An antibody against a Paenibacillus helix-turn-helix protein

The surface our binder covers is a patch of helices and connecting loops, where charged and nonpolar side chains lie side by side. It belongs to an HTH cro/C1-type domain-containing protein from Paenibacillus, and the binder is an antibody Fv.

Here is the target: MTDREQVLLGKRIRDIRKARGYSQEHLAEISGFHYTYIGGLERAQKNVTLANLIKIASALEVGVYDLFEYTRISSTTDKKSSDIEKIMEVLIKLPTRDVKKIKDFVYNMFEDKI

Here is the starting design: VH: QVQLQQSDAELVKPGASVKISCKASGYLAIYFKSHWVKQKPEQGLEWIGYILIFNGYKKYNEKFKGKATLTADKSSSTAYMQLNSLTSEDSAVYFCKMGPVYYWGQGTTLTVSS VL: DIVMTQSQKFMSTSLGNRVSVTCKASQNIGKNLAWFQQKPGQSPKTLIYSATKRMSGVPDRFTGSGSGTDFTLTINNVQSEDLAEYFCQQYYGGTRTFGGGTKLEIK

H: and L: mark the antibody's heavy and light chains, each numbered sequentially; target residues have no prefix. The structures and outcomes are all computed, and none has been measured. I compare each variant with the best design so far, the template, which changes only when I say so.

We begin with H:Tyr57Arg in CDR-H2 and H:Tyr102Asn in CDR-H3. What follows for predicted binding is impairment. H:Tyr57 lies against Glu29 and Ile30, while H:Tyr102 only grazes Glu61. The variant cannot be placed reliably on the target. Losing the ring over Ile30 may matter, but the changes come together.

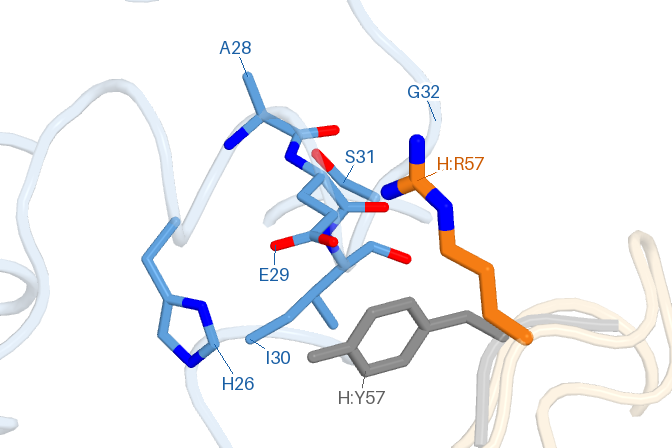
H:Tyr57Arg is overlaid on the earlier pose near Glu29 and Ile30, with the old side chain gray, the new one orange and the target blue. Only one of the repeated predictions is pictured each time, with dashes for its possible hydrogen bonds; the discussion ignores those that don't recur across predictions.

The way I read the prediction, L:Gly94Ser in CDR-L3 is a loss for binding. The glycine just brushes Tyr22, and with serine the pose becomes uncertain. Perhaps the loop needs glycine's backbone freedom.

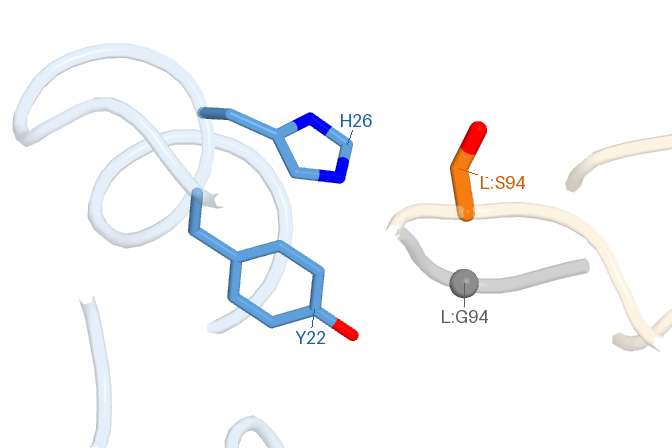
L:Gly94Ser is shown with Tyr22 and His26.

Now look at H:Leu52Tyr in CDR-H2. The predicted call is that it reduces binding. Leucine makes a nonpolar contact with Ile30, and the tyrosine variant has no dependable pose. I suspect the ring is too bulky here.

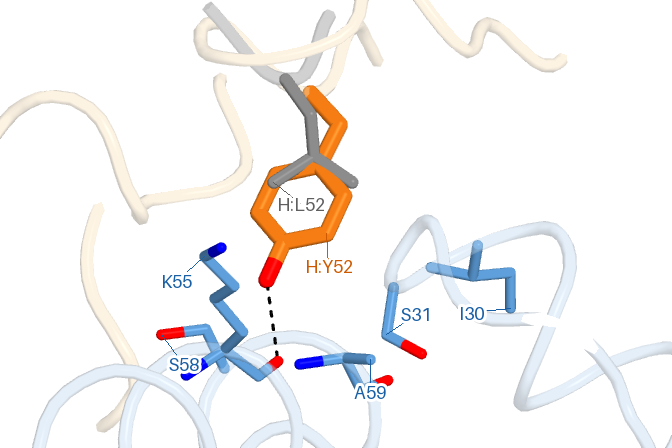
H:Leu52Tyr is shown with Ile30, Ser58 and Ala59.

For H:Phe54Asp in CDR-H2 with L:Asn32Tyr in CDR-L1, the expected effect on affinity is detrimental. H:Phe54 rests on Ser31 and Lys55; L:Asn32 hydrogen-bonds to Arg20 and the Ala19 backbone. Both sets of contacts are at risk, and with no trustworthy pose I cannot divide the blame.

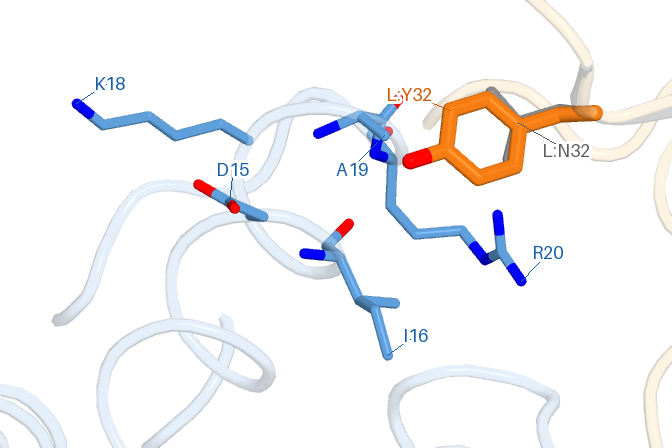
L:Asn32Tyr is overlaid on the earlier pose near Ala19 and Arg20.

The binder is next changed by H:Tyr102His alone. Predicted binding is enhanced, and this becomes the template. Tyrosine skims Glu61, whereas histidine makes no lasting contact. Elsewhere, L:Lys53 is no longer near the like-charged Arg12, and L:Asn32 loses its packing against Arg20. Less repulsion might help, but the contacts do not really explain the gain.

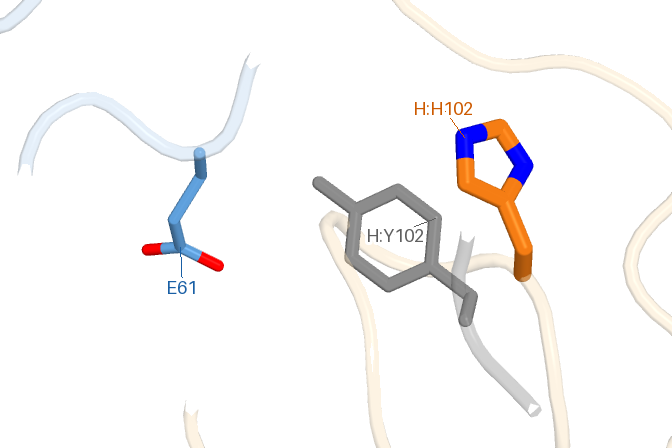
H:Tyr102His is shown with Glu61.

As I see it, H:Phe54Asn with L:Tyr92Trp in CDR-L3 is a predicted loss. One change removes the ring against Ser31 and Lys55, and the other enlarges the ring against Arg20 and Gly21. No clear pose emerges, and either could be responsible.

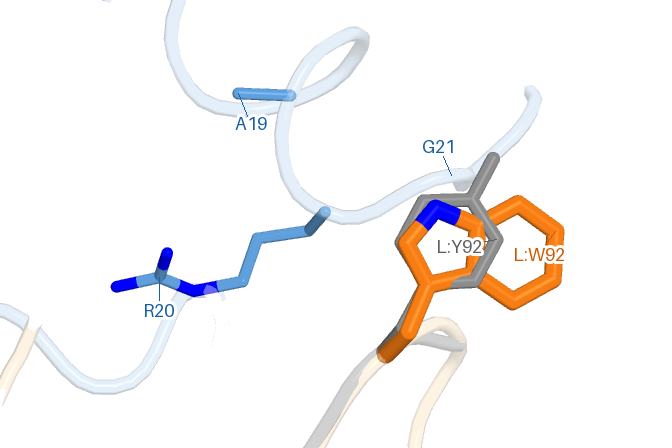
L:Tyr92Trp is overlaid on the earlier pose near Ala19, Arg20 and Gly21.

Take L:Tyr92Ser by itself. The computed call is that it greatly reduces binding. The variant cannot be positioned with confidence, and I infer that a small polar side chain cannot replace the ring's cover over Arg20 and Gly21.

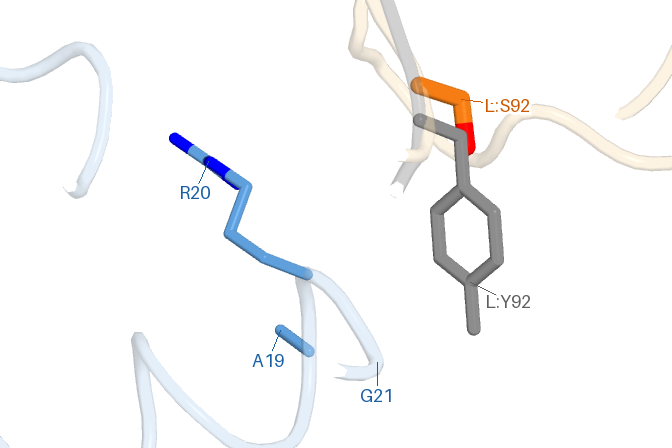
L:Tyr92Ser is shown with Ala19, Arg20 and Gly21.

For H:Gly99Glu in CDR-H3 with L:Gly30Asn in CDR-L1, the predicted effect on affinity is beneficial, and both enter the template. L:Asn30 hydrogen-bonds to the Ala19 backbone, where glycine had no stable contact. H:Glu99 turns a glancing contact with Glu61 into a meeting of like charges. Meanwhile H:Tyr31 shifts its packing from Lys55 to Ser58, and H:Leu52 loosens from Ile30. The new hydrogen bond is the more plausible contributor, though neither change is tested alone.

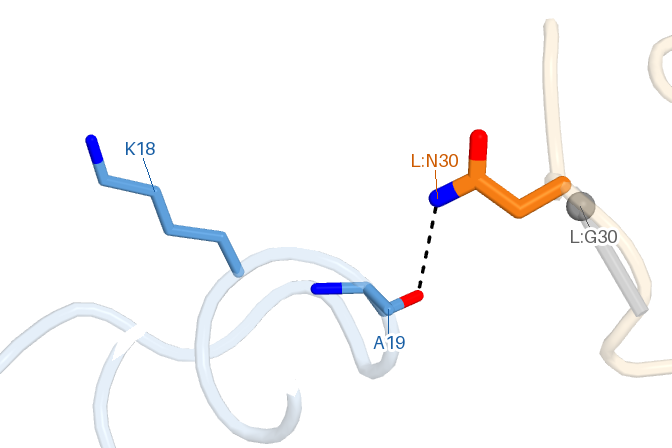
L:Gly30Asn is shown with Lys18 and Ala19.

This template is then changed by L:Gly94Ser. What follows is a large predicted impairment. The glycine now sits lightly against both Tyr22 and His26, and serine again leaves the pose unresolved. The same result in two backgrounds suggests a need for flexibility, or simply too little room.

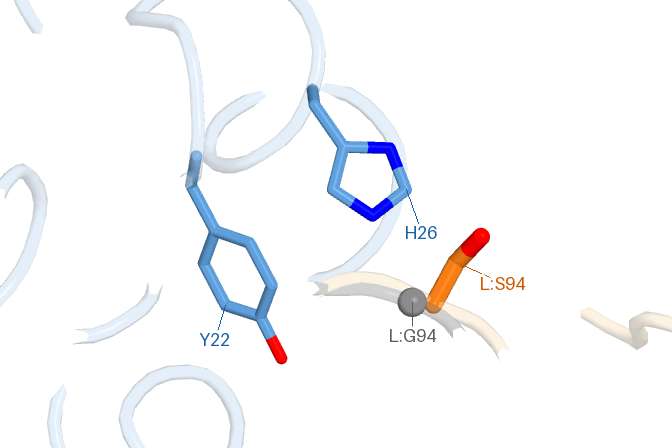
L:Gly94Ser is shown with Tyr22 and His26.

On my reading, H:Asn55Arg in CDR-H2 with L:Asn32Asp is a heavy predicted loss, with no reliable pose. The asparagines donate hydrogen bonds to the backbones of Ile30 and Ala19, respectively. Arginine is much longer, and aspartate cannot donate, even if its charge might suit Arg20. Either could do the damage.

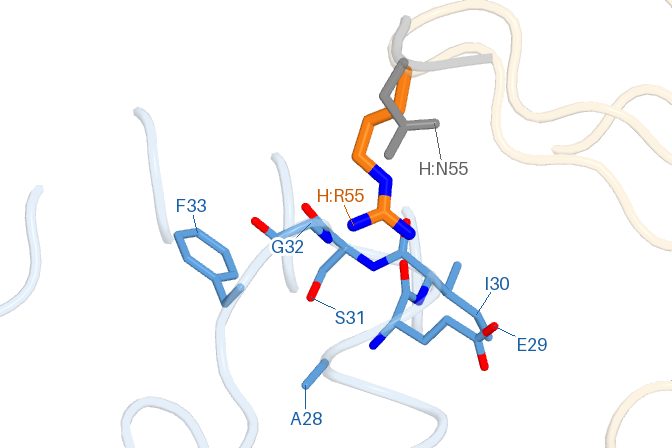
H:Asn55Arg is overlaid on the earlier pose near Ile30, Ser31 and Gly32.

Consider H:Phe54Asp on its own. The predicted call is sharply reduced binding. The ring leans on Lys55, so you might expect aspartate to form a salt bridge, yet no convincing pose appears. This position probably needs nonpolar surface against the lysine's hydrocarbon stem.

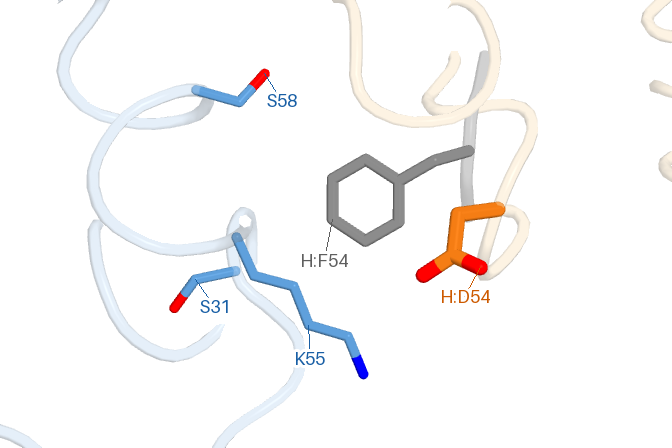
H:Phe54Asp is shown with Ser31, Lys55 and Ser58.

For H:Leu52Met with L:Arg96Ile in CDR-L3, the expected effect on affinity is strongly detrimental. Methionine settles against Ile30, which leucine only skims in this template, and H:Leu28, H:Tyr31 and H:Phe54 pick up contacts. But isoleucine gives up the arginine's salt bridge to Glu61, L:Gly93 loses a hydrogen bond to Tyr22, and H:Tyr31 loses packing on Ser58. I suspect the salt bridge, although the pair cannot prove it.

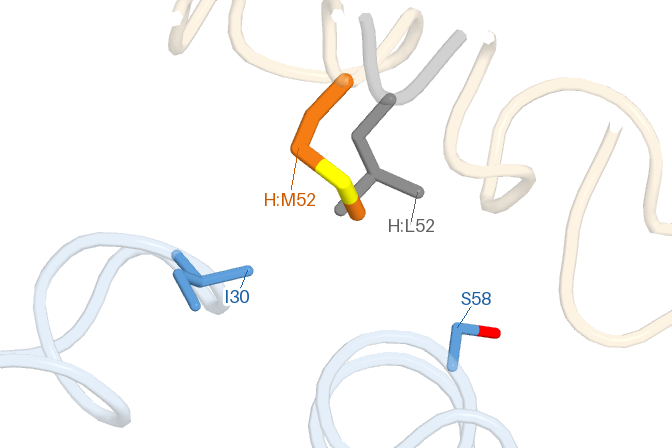
H:Leu52Met is shown with Ile30 and Ser58.

The binder is changed by H:Asn55His. Predicted binding is severely impaired, and the pose is in doubt. Histidine can donate a hydrogen bond too, so the Ile30 backbone may call for asparagine's particular size and geometry.

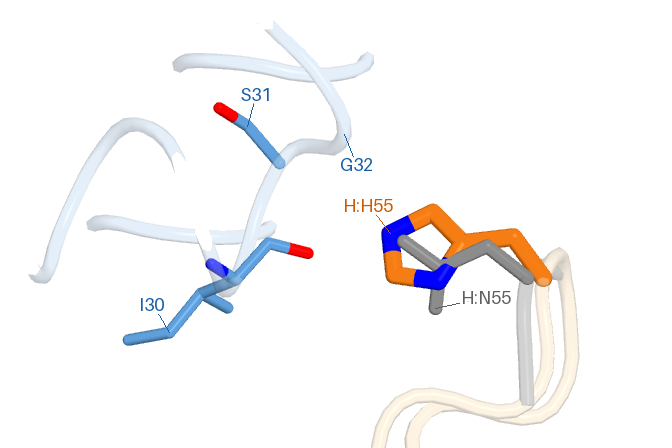
H:Asn55His is overlaid on the earlier pose near Ile30, Ser31 and Gly32.

The way I read it, H:Ile30Glu in CDR-H1 with L:Thr52Ser in CDR-L2 is a predicted gain, and both are carried forward. Neither position holds a contact before or after, so any effect seems indirect. H:His35 gains a hydrogen bond to Glu61, and H:Leu52 closes on Ile30 and Ser58. In exchange, H:Lys33 loses its Tyr22 hydrogen bond and Ala59 packing, and H:Tyr31 its Ser58 packing.

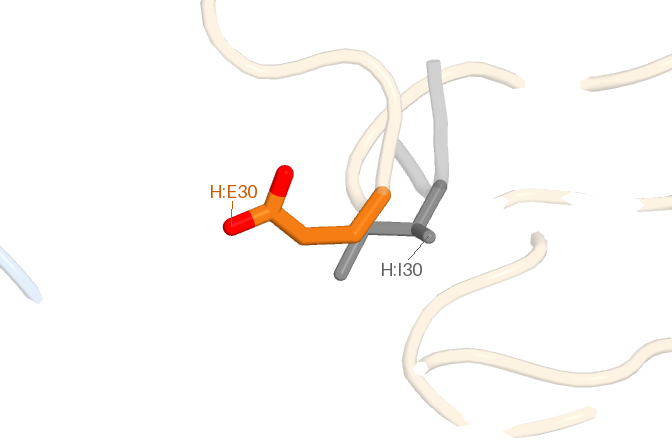
H:Ile30Glu is shown, with no target residue close enough to draw.

Now look at H:Lys33Val in CDR-H1. The computed call is that it enhances binding, making this the template. Valine stays against Glu61 but gives up lysine's salt bridge there and its hydrogen bond to the Ala59 backbone. H:Leu52 trades Ser58 for Ala59, and H:Pro100 leaves Glu61. With L:Arg96 and H:His35 already serving Glu61, the lysine may have cost more to bury than it returned.

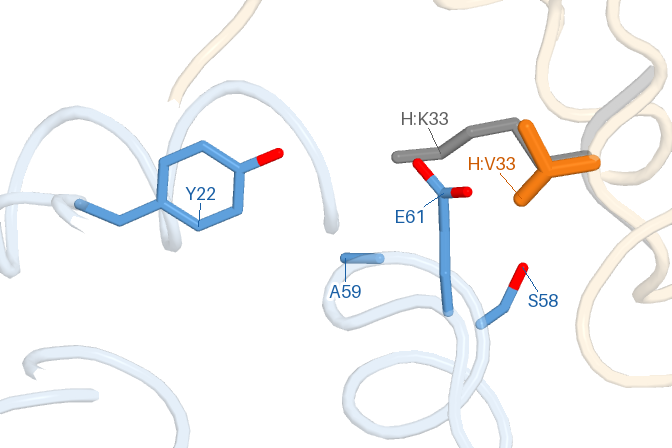
H:Lys33Val is shown with Tyr22, Ala59 and Glu61.

For H:Tyr31Trp in CDR-H1, the predicted effect on affinity is strongly detrimental. Tryptophan keeps the packing against Ile54 and the backbone hydrogen bond to Ser58, and it also reaches Lys55. These contacts leave the loss unexplained.

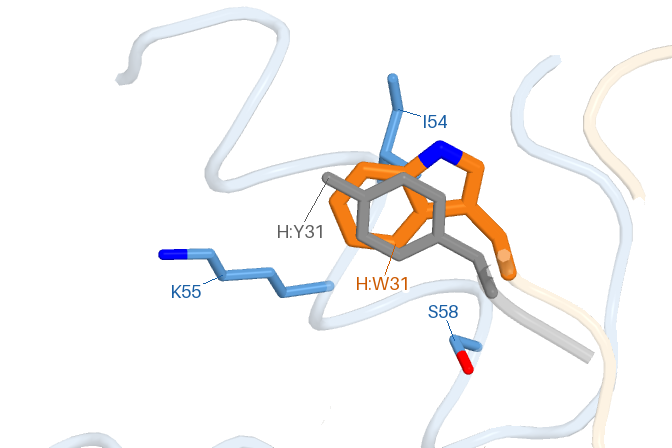
H:Tyr31Trp is shown with Ile54, Lys55 and Ser58.

The binder is changed by L:Tyr92Leu. There is essentially no net effect on predicted binding, so the template stays. Leucine keeps the contact with Arg20 but not those with Ala19 and Gly21. The hydrogen bond to Tyr22 passes from L:Gly93 to L:Gly94, and like-charge encounters at Glu61 and Arg20 disappear. Since serine fared so poorly, covering Arg20 may be the main job here.

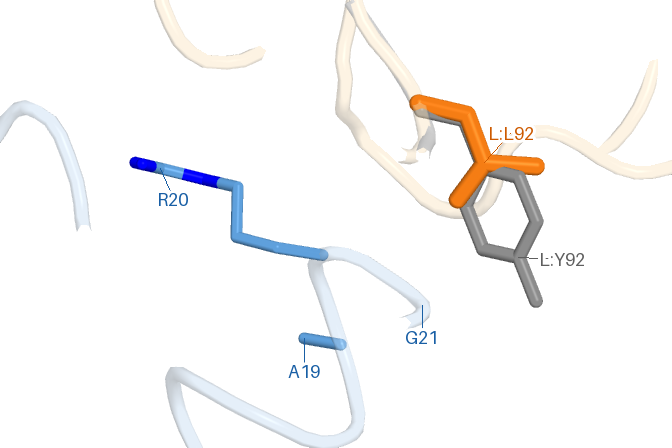
L:Tyr92Leu is shown with Ala19, Arg20 and Gly21.

The best design overall carries H:Ile30Glu, H:Lys33Val, H:Gly99Glu, H:Tyr102His, L:Gly30Asn and L:Thr52Ser. It is predicted to bind far better than the start, with a confidently modelled interface.

Here is its sequence: VH: QVQLQQSDAELVKPGASVKISCKASGYLAEYFVSHWVKQKPEQGLEWIGYILIFNGYKKYNEKFKGKATLTADKSSSTAYMQLNSLTSEDSAVYFCKMEPVHYWGQGTTLTVSS VL: DIVMTQSQKFMSTSLGNRVSVTCKASQNINKNLAWFQQKPGQSPKTLIYSASKRMSGVPDRFTGSGSGTDFTLTINNVQSEDLAEYFCQQYYGGTRTFGGGTKLEIK

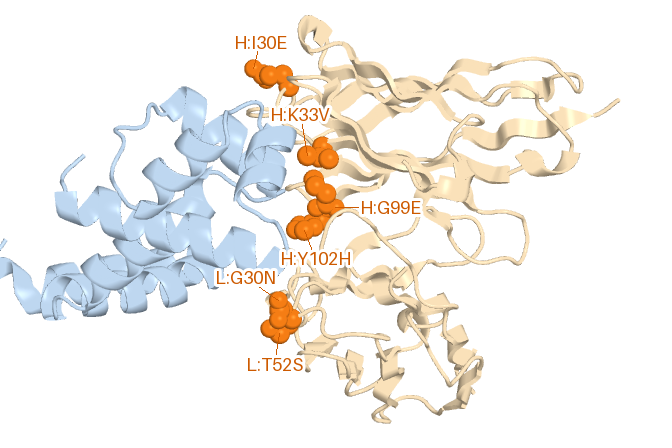
The final complex has the target in pale blue, the binder in pale orange and the changed side chains as orange spheres.

So what does this target want? Around Ala19 and Arg20, the predictions favor asparagines at L:30 and L:32 for hydrogen bonding, L:Tyr91 against the arginine, and tyrosine or leucine at L:92. Around Ile30, they favor H:Leu52 and H:Tyr57 for packing, with H:Asn55 bonding to the backbone. The helix bearing Ile54, Lys55 and Ser58 takes nonpolar cover from H:Leu28, H:Tyr31 and H:Phe54. Glu61 is met by the charge of L:Arg96 and a hydrogen bond from H:His35, with valine preferred to lysine at H:33. Some of these assignments rest only on modelled contacts or paired changes.

The predictions argue against larger rings at H:31, H:52 and H:55, small polar replacements for H:Phe54 or L:Tyr92, and serine in place of L:Gly94. They also caution against dropping L:Arg96, and against assuming that an extra contact or an opposite charge will help.